The target was a bacterial DUF2958 domain-containing protein.

Target sequence: MQLITEEVLKILLANGLKSACDPDHDPYPVIKLFTPDANATWLISEAHPGEPDILFGLCDLGLGFPELGSVRLSEIEAIRGAIGLPVERDIHFKAERPISEYARLALVTRSITV

Starting nanobody, numbered sequentially along the chain: QVQLQESGGGLVQAGGSLRLSCAASGTSSRILLAGWYRQAPGKEREFVATILGELMTNYADSVKGRFTISRDNAKNTVYLQMNSLKPEDTAVYYCAVKLNNILGPGGEFDYWGQGTQVTVSS

Co-folded model of the target and the binder:
Amino acid sequence: MQLITEEVLKILLANGLKSACDPDHDPYPVIKLFTPDANATWLISEAHPGEPDILFGLCDLGLGFPELGSVRLSEIEAIRGAIGLPVERDIHFKAERPISEYARLALVTRSITV
Amino acid sequence: QVQLQESGGGLVQAGGSLRLSCAASGTSSRILLAGWYRQAPGKEREFVATILGELMTNYADSVKGRFTISRDNAKNTVYLQMNSLKPEDTAVYYCAVKLNNILGPGGEFDYWGQGTQVTVSS
């Protein structure tokens, strides 16, 4: 299964384009990625319109310091956890709030809890 | 055998800047995750900054906006640019790395440096 399908990428790019034009744009996360055999989680809301391998979202490595930032999809795809499993997409994830609200909540709990 | 060598520490006045370097030798593997930690005398070692891959950085609240972690993959080296230094930043600074693309539970590091002293005078 692709981590990011063409349909998901179109949504991420649309969010990225709108964010480039509107500094108040605060999209809902589109997908959740996670390591099944480690403690990393990403909530991804945007892809860079000029460089779609660059994603933006809320990143949590399990170190207690979740943070909004950019990450390369190709680097996420190369990650393996403790027993060699790749990063997976959570097909049951449905965003209930904008990315900024998830980031604020993660600061309180020091992790992404969804 | 992998070795990490920190450099760039020293004595600096408050408000000054230092750039720490951490060079990994003894391996052809790329750095997946790198971090800087610090320990003042009588204190527990504390997180300063991490970088995963090329772009994903995280910082402790006490250093955000003042410190920048970066890397040079060609030199297999990680940097910490420290600006607007305060006496509270005085500590031994340690680099830590995880090589290859395997994350452990909790994101633990494989190798640690010996440390470099940073002293910020008022």
């Amino acid at each position: 299964m692709q981590l990011i399908t063409e349909e998901v990428l179109k949504i991420l790019l649309a969010n990225g384009l709108k964010s480039a034009c509107d500094p108040d744009h605060d999209p809902y996360p589109v997908i959740k990625l996670f390591t099944p055999d480690a403690n990393a989680t990403w909530l991804i809301s945007e892809a860079h319109p000029g460089e779609p391998d660059i994603l933006f979202g809320l990143c949590d490595l399990g170190l207690g310091f979740p943070e909004l930032g950019s990450v390369r999809l190709s680097e996420i795809e190369a990650i393996r956890g403790a027993i060699g499993l790749p990063v997976e997409r959570d097909i049951h994830f449905k965003a209930e709030r904008p990315i900024s609200e998830y980031a604020r909540l993660a600061l309180v709990t020091r992790s992404i809890t969804v | 055998q992998v070795q990490l060598q920190e450099s760039g520490g020293g004595l600096v006045q408050a408000g000054g800047s230092l750039r720490l370097s951490c060079a990994a030798s003894g391996t052809s593997s790329r750095i997946l995750l790198a971090g800087w930690y610090r320990q003042a005398p009588g204190k527990e070692r504390e997180f300063v900054a991490t970088i995963l891959g090329e772009l994903m950085t995280n910082y402790a609240d006490s250093v955000k906006g003042r410190f920048t972690i970066s890397r040079d993959n060609a030199k297999n080296t990680v940097y910490l640019q420290m600006n607007s230094l305060k006496p509270e930043d005085t500590a031994v600074y340690y680099c830590a790395v995880k090589l290859n693309n395997i994350l452990g539970p909790g994101g633990e590091f494989d190798y640690w440096g010996q440390g470099t002293q940073v002293t910020v005078s008022s």

All structures here were generated by modelling, and every effect on binding was predicted by scoring them rather than measured.

## Design 1: Glu54

We began with E54M in the binder's CDR2, which was predicted to be damaging. Glu54 had formed a salt bridge with target Arg72 and a backbone hydrogen bond to target Glu75, despite the nearby like charge. With methionine, no reliable pose emerged, suggesting that the salt bridge outweighed that repulsion.

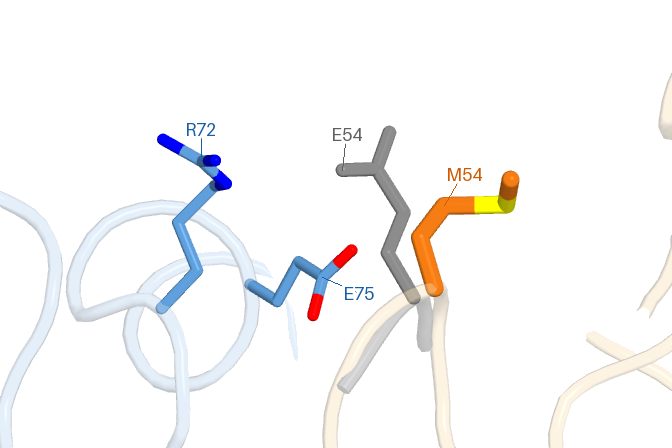
E54M beside target Arg72 and Glu75, with the old side chain gray, the new one orange and target residues blue. In every panel, a dashed line is a polar contact in that particular model; a bond that most other predictions lack is treated as absent in the text.

## Design 2: Thr50, Gly104 and Gly107

T50R/G104I/G107L came out level with the start by the score. In CDR2, Arg50 packed against target Leu63, which threonine had only grazed. In CDR3, positions 104 and 107 lost their faint contacts, while binder Pro105 gained packing on target Ala38. These shifts may have cancelled, and we kept the starting sequence.

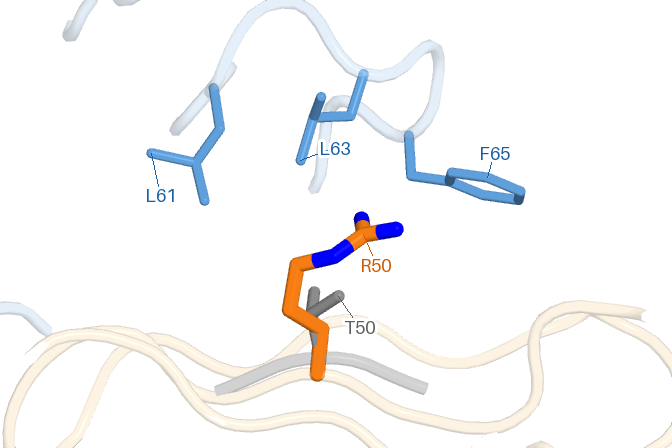
T50R with target Leu61, Leu63 and Phe65.

## Design 3: Thr57

The CDR2 substitution T57N was inferior by the score. Binder Thr57 had merely brushed target Glu67, yet asparagine left the complex without a dependable pose. So faint a contact did not explain the result.

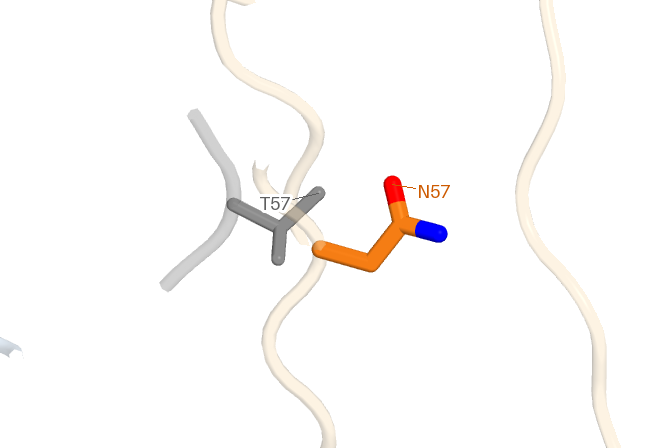
T57N, with no target residue near enough to draw.

## Design 4: Asn101

For N101M, in CDR3, the prediction was a damaging effect. Binder Asn101 had packed on target Ala78 and paired backbone to backbone with target Arg80. The variant could not be placed with confidence. Methionine offers the same backbone groups, so it may have disturbed the loop shape that presented them.

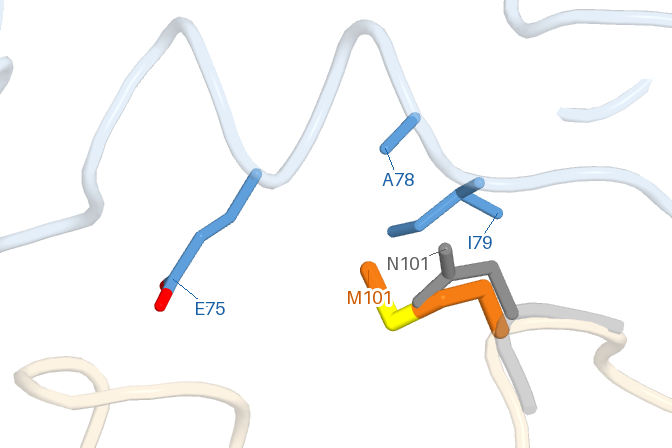
N101M near target Glu75, Ala78 and Ile79.

## Design 5: Leu32, Asn58 and Ile102

L32I/N58M/I102V was predicted to be tolerated, with no net gain. In CDR2, binder Asn58 had hydrogen-bonded to the backbone of target Phe65; methionine instead packed on target Cys59, Asp60, Leu61 and Phe65. Binder Tyr59 lost its backbone hydrogen bond to target Glu67. Position 32 in CDR1 lost a faint contact, and position 102 in CDR3 stayed peripheral. Packing may have compensated for the lost bonds, but the start remained the current lead.

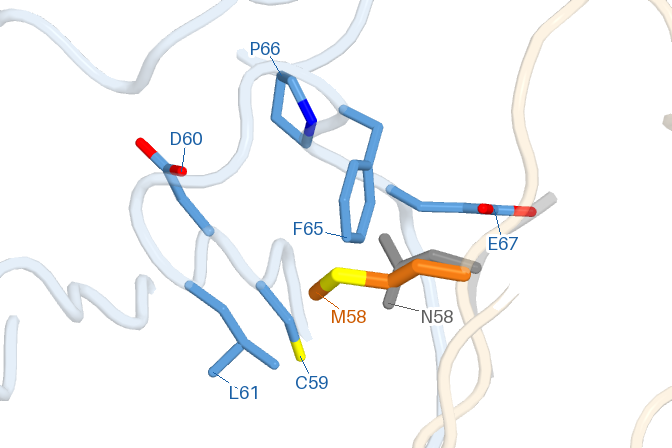
N58M with target Cys59, Asp60, Leu61, Phe65, Pro66 and Glu67.

## Design 6: Met56

By the score, M56V in CDR2 was far inferior. Binder Met56 had rested against target Cys59 and Val71, and valine gave no trustworthy pose. Its short, branched side chain probably could not reach across this hydrophobic patch.

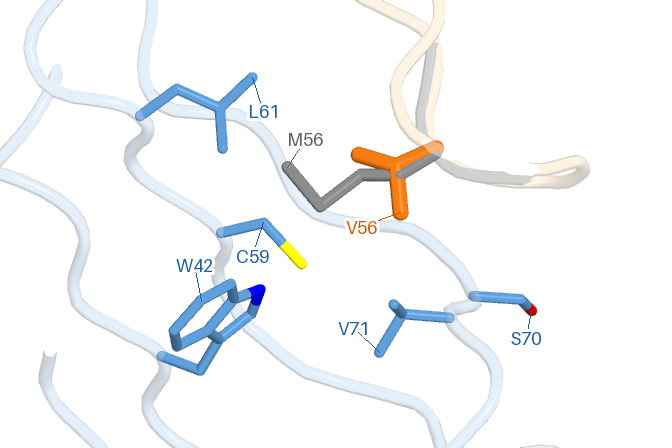
M56V laid onto the earlier pose, with target Trp42, Cys59, Leu61, Ser70 and Val71.

## Design 7: Asn101

N101W was predicted to be damaging. The binder's asparagine had contacted target Ala78 and Arg80, whereas tryptophan yielded no settled pose. Both replacements tried here were larger and less polar, so this part of CDR3 may have preferred a compact, polar residue.

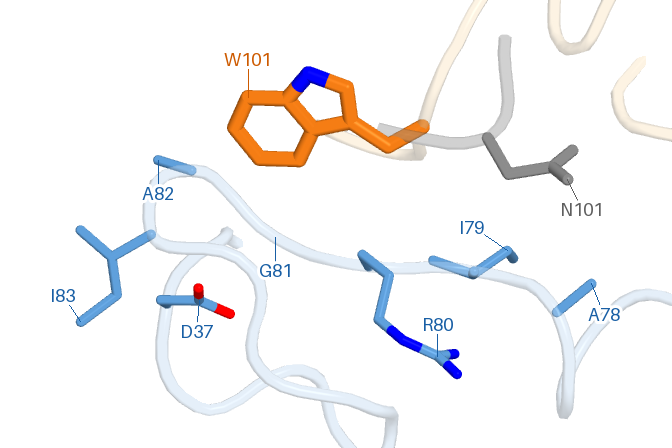
N101W laid onto the earlier pose, near target Asp37 and the stretch from Ala78 to Ile83.

## Design 8: Lys98

K98D, in CDR3, was superior by the score and became the current lead. Neither lysine nor aspartate touched the target steadily. Around them, the backbone bond to target Arg80 passed from binder Leu103 to Ile102, Leu103 left target Ile79, and binder Leu52 left target Leu61. The charge reversal may have reshaped CDR3, but the contacts did not explain the gain.

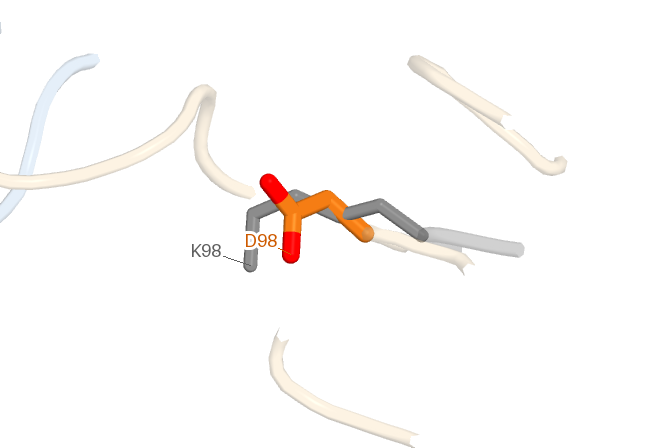
K98D, with no target residue within drawing range.

## Design 9: Asn100, Ile102 and Leu103

The CDR3 combination N100G/I102V/L103H was predicted to be severely damaging. In the current lead, binder Asn100 grazed target Arg80, Ile102 packed on target Ile79 and bonded to the Arg80 backbone, and Leu103 packed on target Leu63. No reliable pose survived. Glycine could have loosened the loop and histidine could have weakened hydrophobic packing, but their effects were not separated.

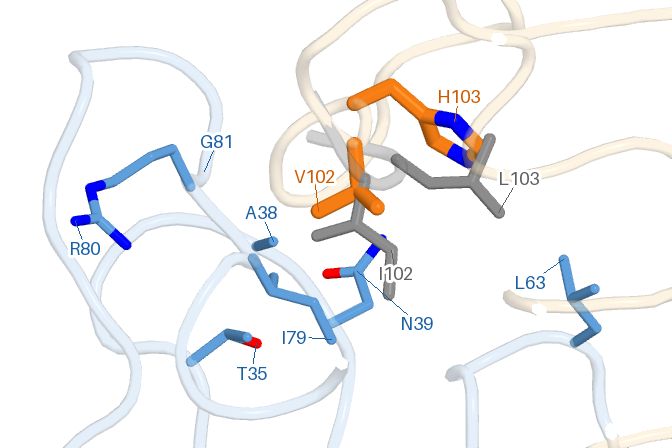
I102V/L103H with nearby target residues, including Asn39, Leu63, Ile79 and Arg80.

## Design 10: Asn58

N58K fell far below the current lead by the score. The hydrogen bond from binder Asn58 to the target Phe65 backbone gave way to an uncertain pose. Since methionine had been tolerated here in combination, the trouble was perhaps placing a charge against a largely hydrophobic surface.

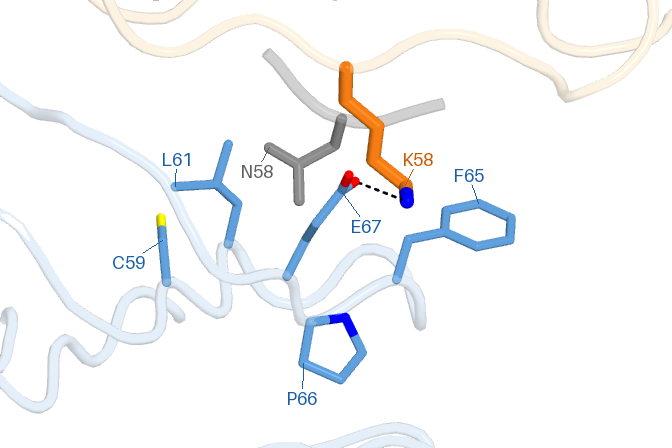
N58K with target Cys59, Leu61, Phe65, Pro66 and Glu67.

## Design 11: Gly53

With G53N in CDR2, the predicted damage was large. Binder Gly53 had scarcely met target Glu75, yet the variant had no convincing pose. Glycine permits backbone angles and tight spaces that other residues resist, and the loop may have needed that freedom.

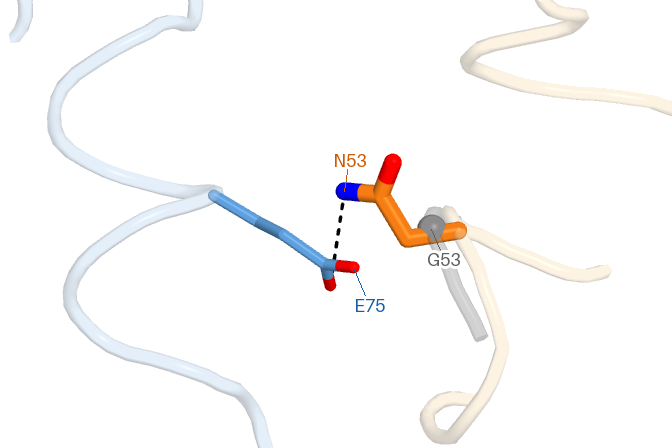
G53N beside target Glu75.

## Design 12: Ile102

I102V, now on its own, was predicted to be advantageous and joined K98D in the current lead. Binder Ile102 had packed on target Ile79 and bonded to the Arg80 backbone; valine only skimmed target Arg80 and Gly81. Elsewhere, binder Leu103 regained target Ile79, Met56 reached target Trp42, and binder Asp61 met target Phe65. The smaller side chain possibly let the wider interface settle.

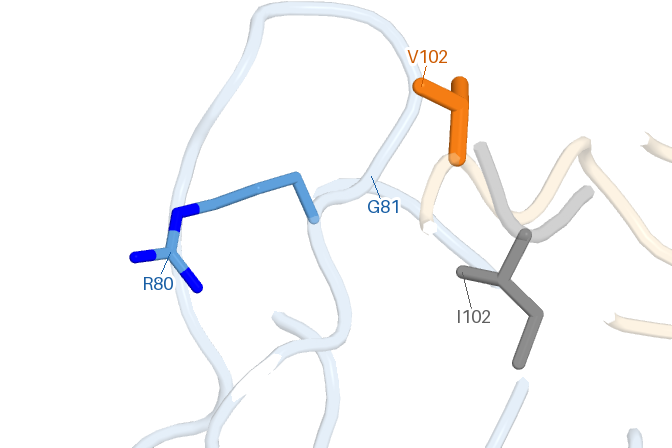
I102V with target Arg80 and Gly81, the old binder laid onto the new pose.

## Design 13: Glu54

The score ranked E54Y as far inferior. Tyrosine lost the salt bridge to target Arg72 and the backbone bond to target Glu75, which it now only grazed. Binder Met56 also left target Trp42 and Leu61, and new packing on target Gly69 and Leu63 did not compensate. As with methionine, removing the acid seemed costly.

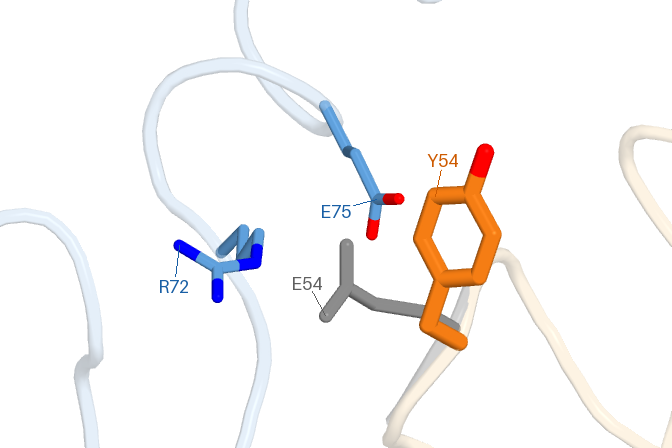
E54Y with target Arg72 and Glu75.

## Design 14: Met56

M56F was predicted to be tolerated, scoring about the same as the current lead, and was not retained. The binder's new ring kept methionine's contacts with target Cys59, Leu61 and Val71, exchanging Trp42 for Glu67 and Gly69. Binder Pro105 gained target Ala82, but binder Phe47, Leu52 and Tyr59 each lost a contact. Unlike valine, phenylalanine apparently had the reach to cover this patch.

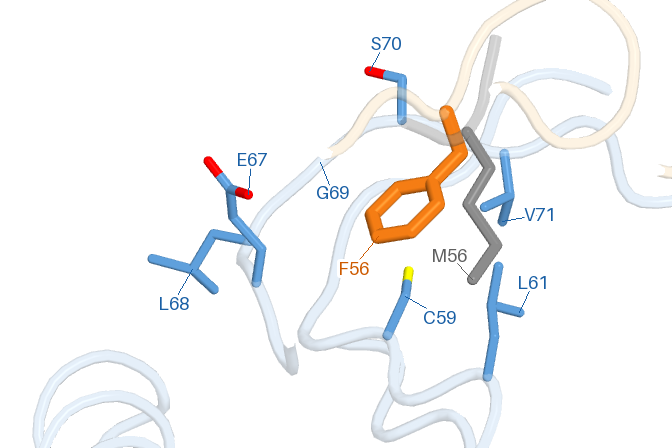
M56F with target Cys59, Leu61 and the strand from Glu67 to Val71.

## Design 15: Leu52, Met56 and Asn58

L52F/M56F/N58Q, all in CDR2, was superior by the score, and all three substitutions entered the current lead. Binder Leu52 had packed only on target Ile79, whereas Phe52 also reached Leu61, Val71 and Ile76. Phe56 made the same contacts as in design 14. Gln58 lost asparagine's bond to the target Cys59 backbone but kept the one to Phe65, packed on Phe65 and Glu67, and hydrogen-bonded to Glu67.

The pose shifted, bringing binder Leu103 into a backbone bond with target Asn39, while binder Tyr59 lost its bond to target Glu67. Broader hydrophobic coverage and a longer amide plausibly worked together. M56F alone had been neutral, and neither of the others was isolated.

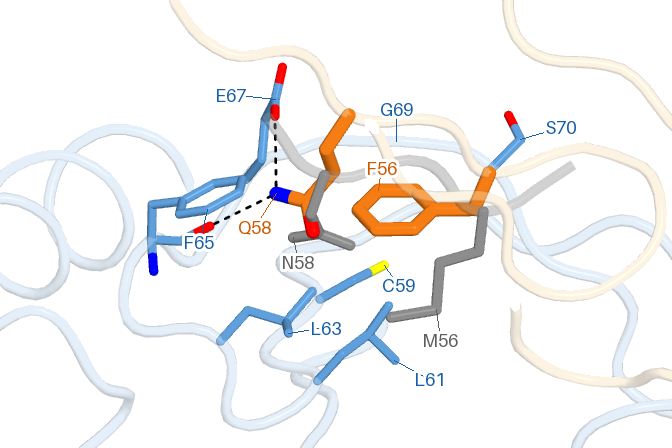
M56F/N58Q with target Cys59, Leu61, Leu63, Phe65, Glu67, Gly69 and Ser70.

## Design 16: Leu103

In CDR3, L103Y was predicted to be damaging. Binder Leu103 had packed on target Leu63 and bonded to the Asn39 backbone. Tyrosine instead lay against target Ala38 and Ala40 and hydrogen-bonded to the target Leu61 backbone. Binder Gly104 and Pro105 lost their bonds to Asn39 too, and Thr50 left Leu63. One new hydrogen bond seemingly could not replace that network.

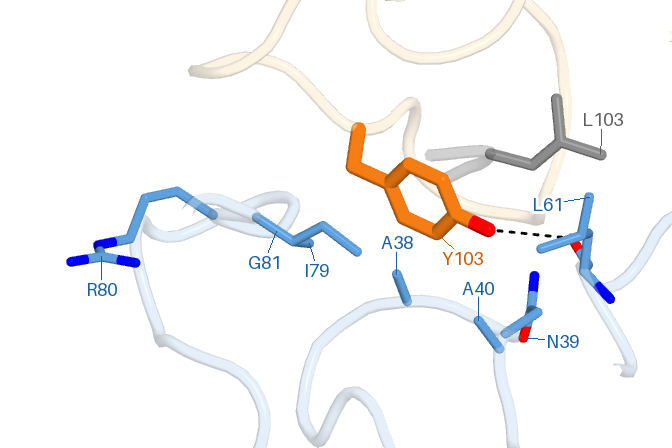
L103Y with target residues including Ala38, Asn39, Ala40 and Leu61, the old binder laid onto the new pose.

## Design 17: Leu32, Gly53 and Glu54

L32I/G53V/E54Q proved far inferior by the score. Binder Leu32 had packed on target Ile79, Gly53 had grazed target Glu75, and Glu54 had held the salt bridge to target Arg72. The variant had no credible pose. Losing the glycine and the acid echoed earlier results, though no single substitution could be blamed.

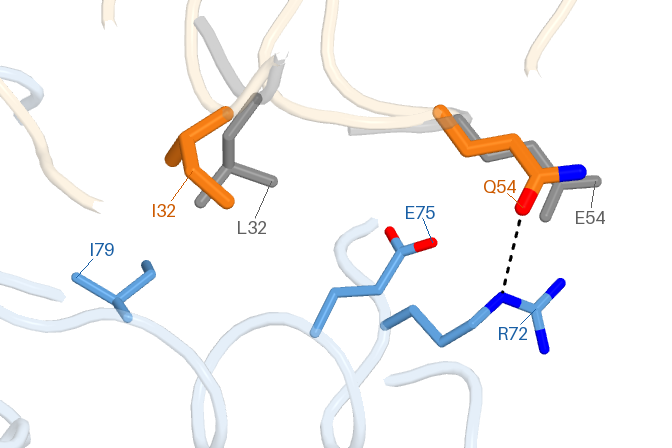
E54Q/L32I with target Arg72, Glu75 and Ile79.

## Design 18: Gln58

Q58M was inferior to the current lead by the score. Methionine packed on target Leu63, Phe65 and Glu67 but could not make glutamine's hydrogen bonds to Phe65 and Glu67. Binder Leu103 and Pro105 also lost their bonds to target Asn39, although Phe56 gained a backbone bond to target Ser70 and binder Lys64 a salt bridge to Glu67. Methionine had been tolerated in design 5, so the amide's value probably depended on its surroundings.

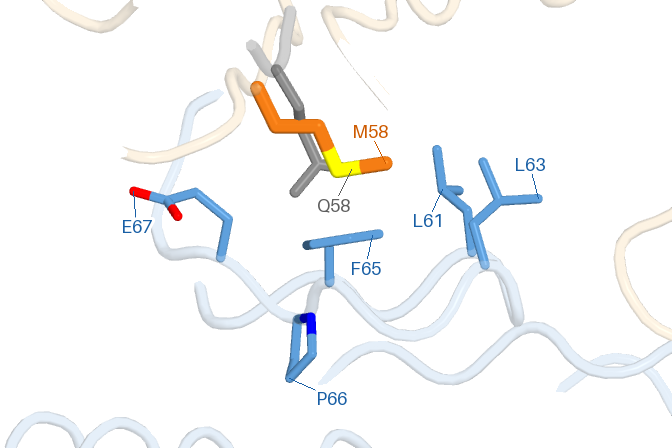
Q58M with target Leu61, Leu63, Phe65, Pro66 and Glu67.

## What the target wanted

The best overall was design 15, carrying L52F/M56F/N58Q/K98D/I102V. It was far superior to the start by the score, with a confidently predicted interface.

Final sequence: QVQLQESGGGLVQAGGSLRLSCAASGTSSRILLAGWYRQAPGKEREFVATIFGELFTQYADSVKGRFTISRDNAKNTVYLQMNSLKPEDTAVYYCAVDLNNVLGPGGEFDYWGQGTQVTVSS

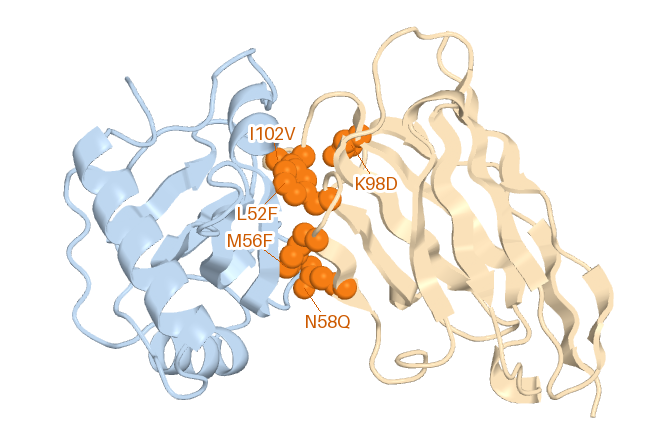
The final complex, target pale blue and binder pale orange, with side chains that differ from the start as orange spheres.

The predictions favored a CDR2 with large hydrophobic side chains at 52 and 56, covering target Cys59, Leu61, Val71, Ile76 and Ile79. They favored glutamate at binder position 54 for target Arg72, glycine at 53, and, in the final pose, glutamine at 58 for target Phe65 and Glu67. Around this core, binder Arg30 paired with target Glu75, Leu32 packed on target Ile79, and framework Phe47 on target Phe65.

In CDR3, they favored aspartate at 98, for reasons that stayed unclear, valine at 102 against target Ile79, and leucine at 103 against target Leu63. The loop's backbone bonded to target Arg80 through position 100 and to target Asn39 through positions 103 to 105.

They argued against removing the acid at binder position 54, shortening 56 to valine, putting lysine at 58, or adding bulk at 101 and 103. Replacing binder Gly53 or Thr57 with asparagine was also disfavored, although both residues had made only the faintest contact with the target.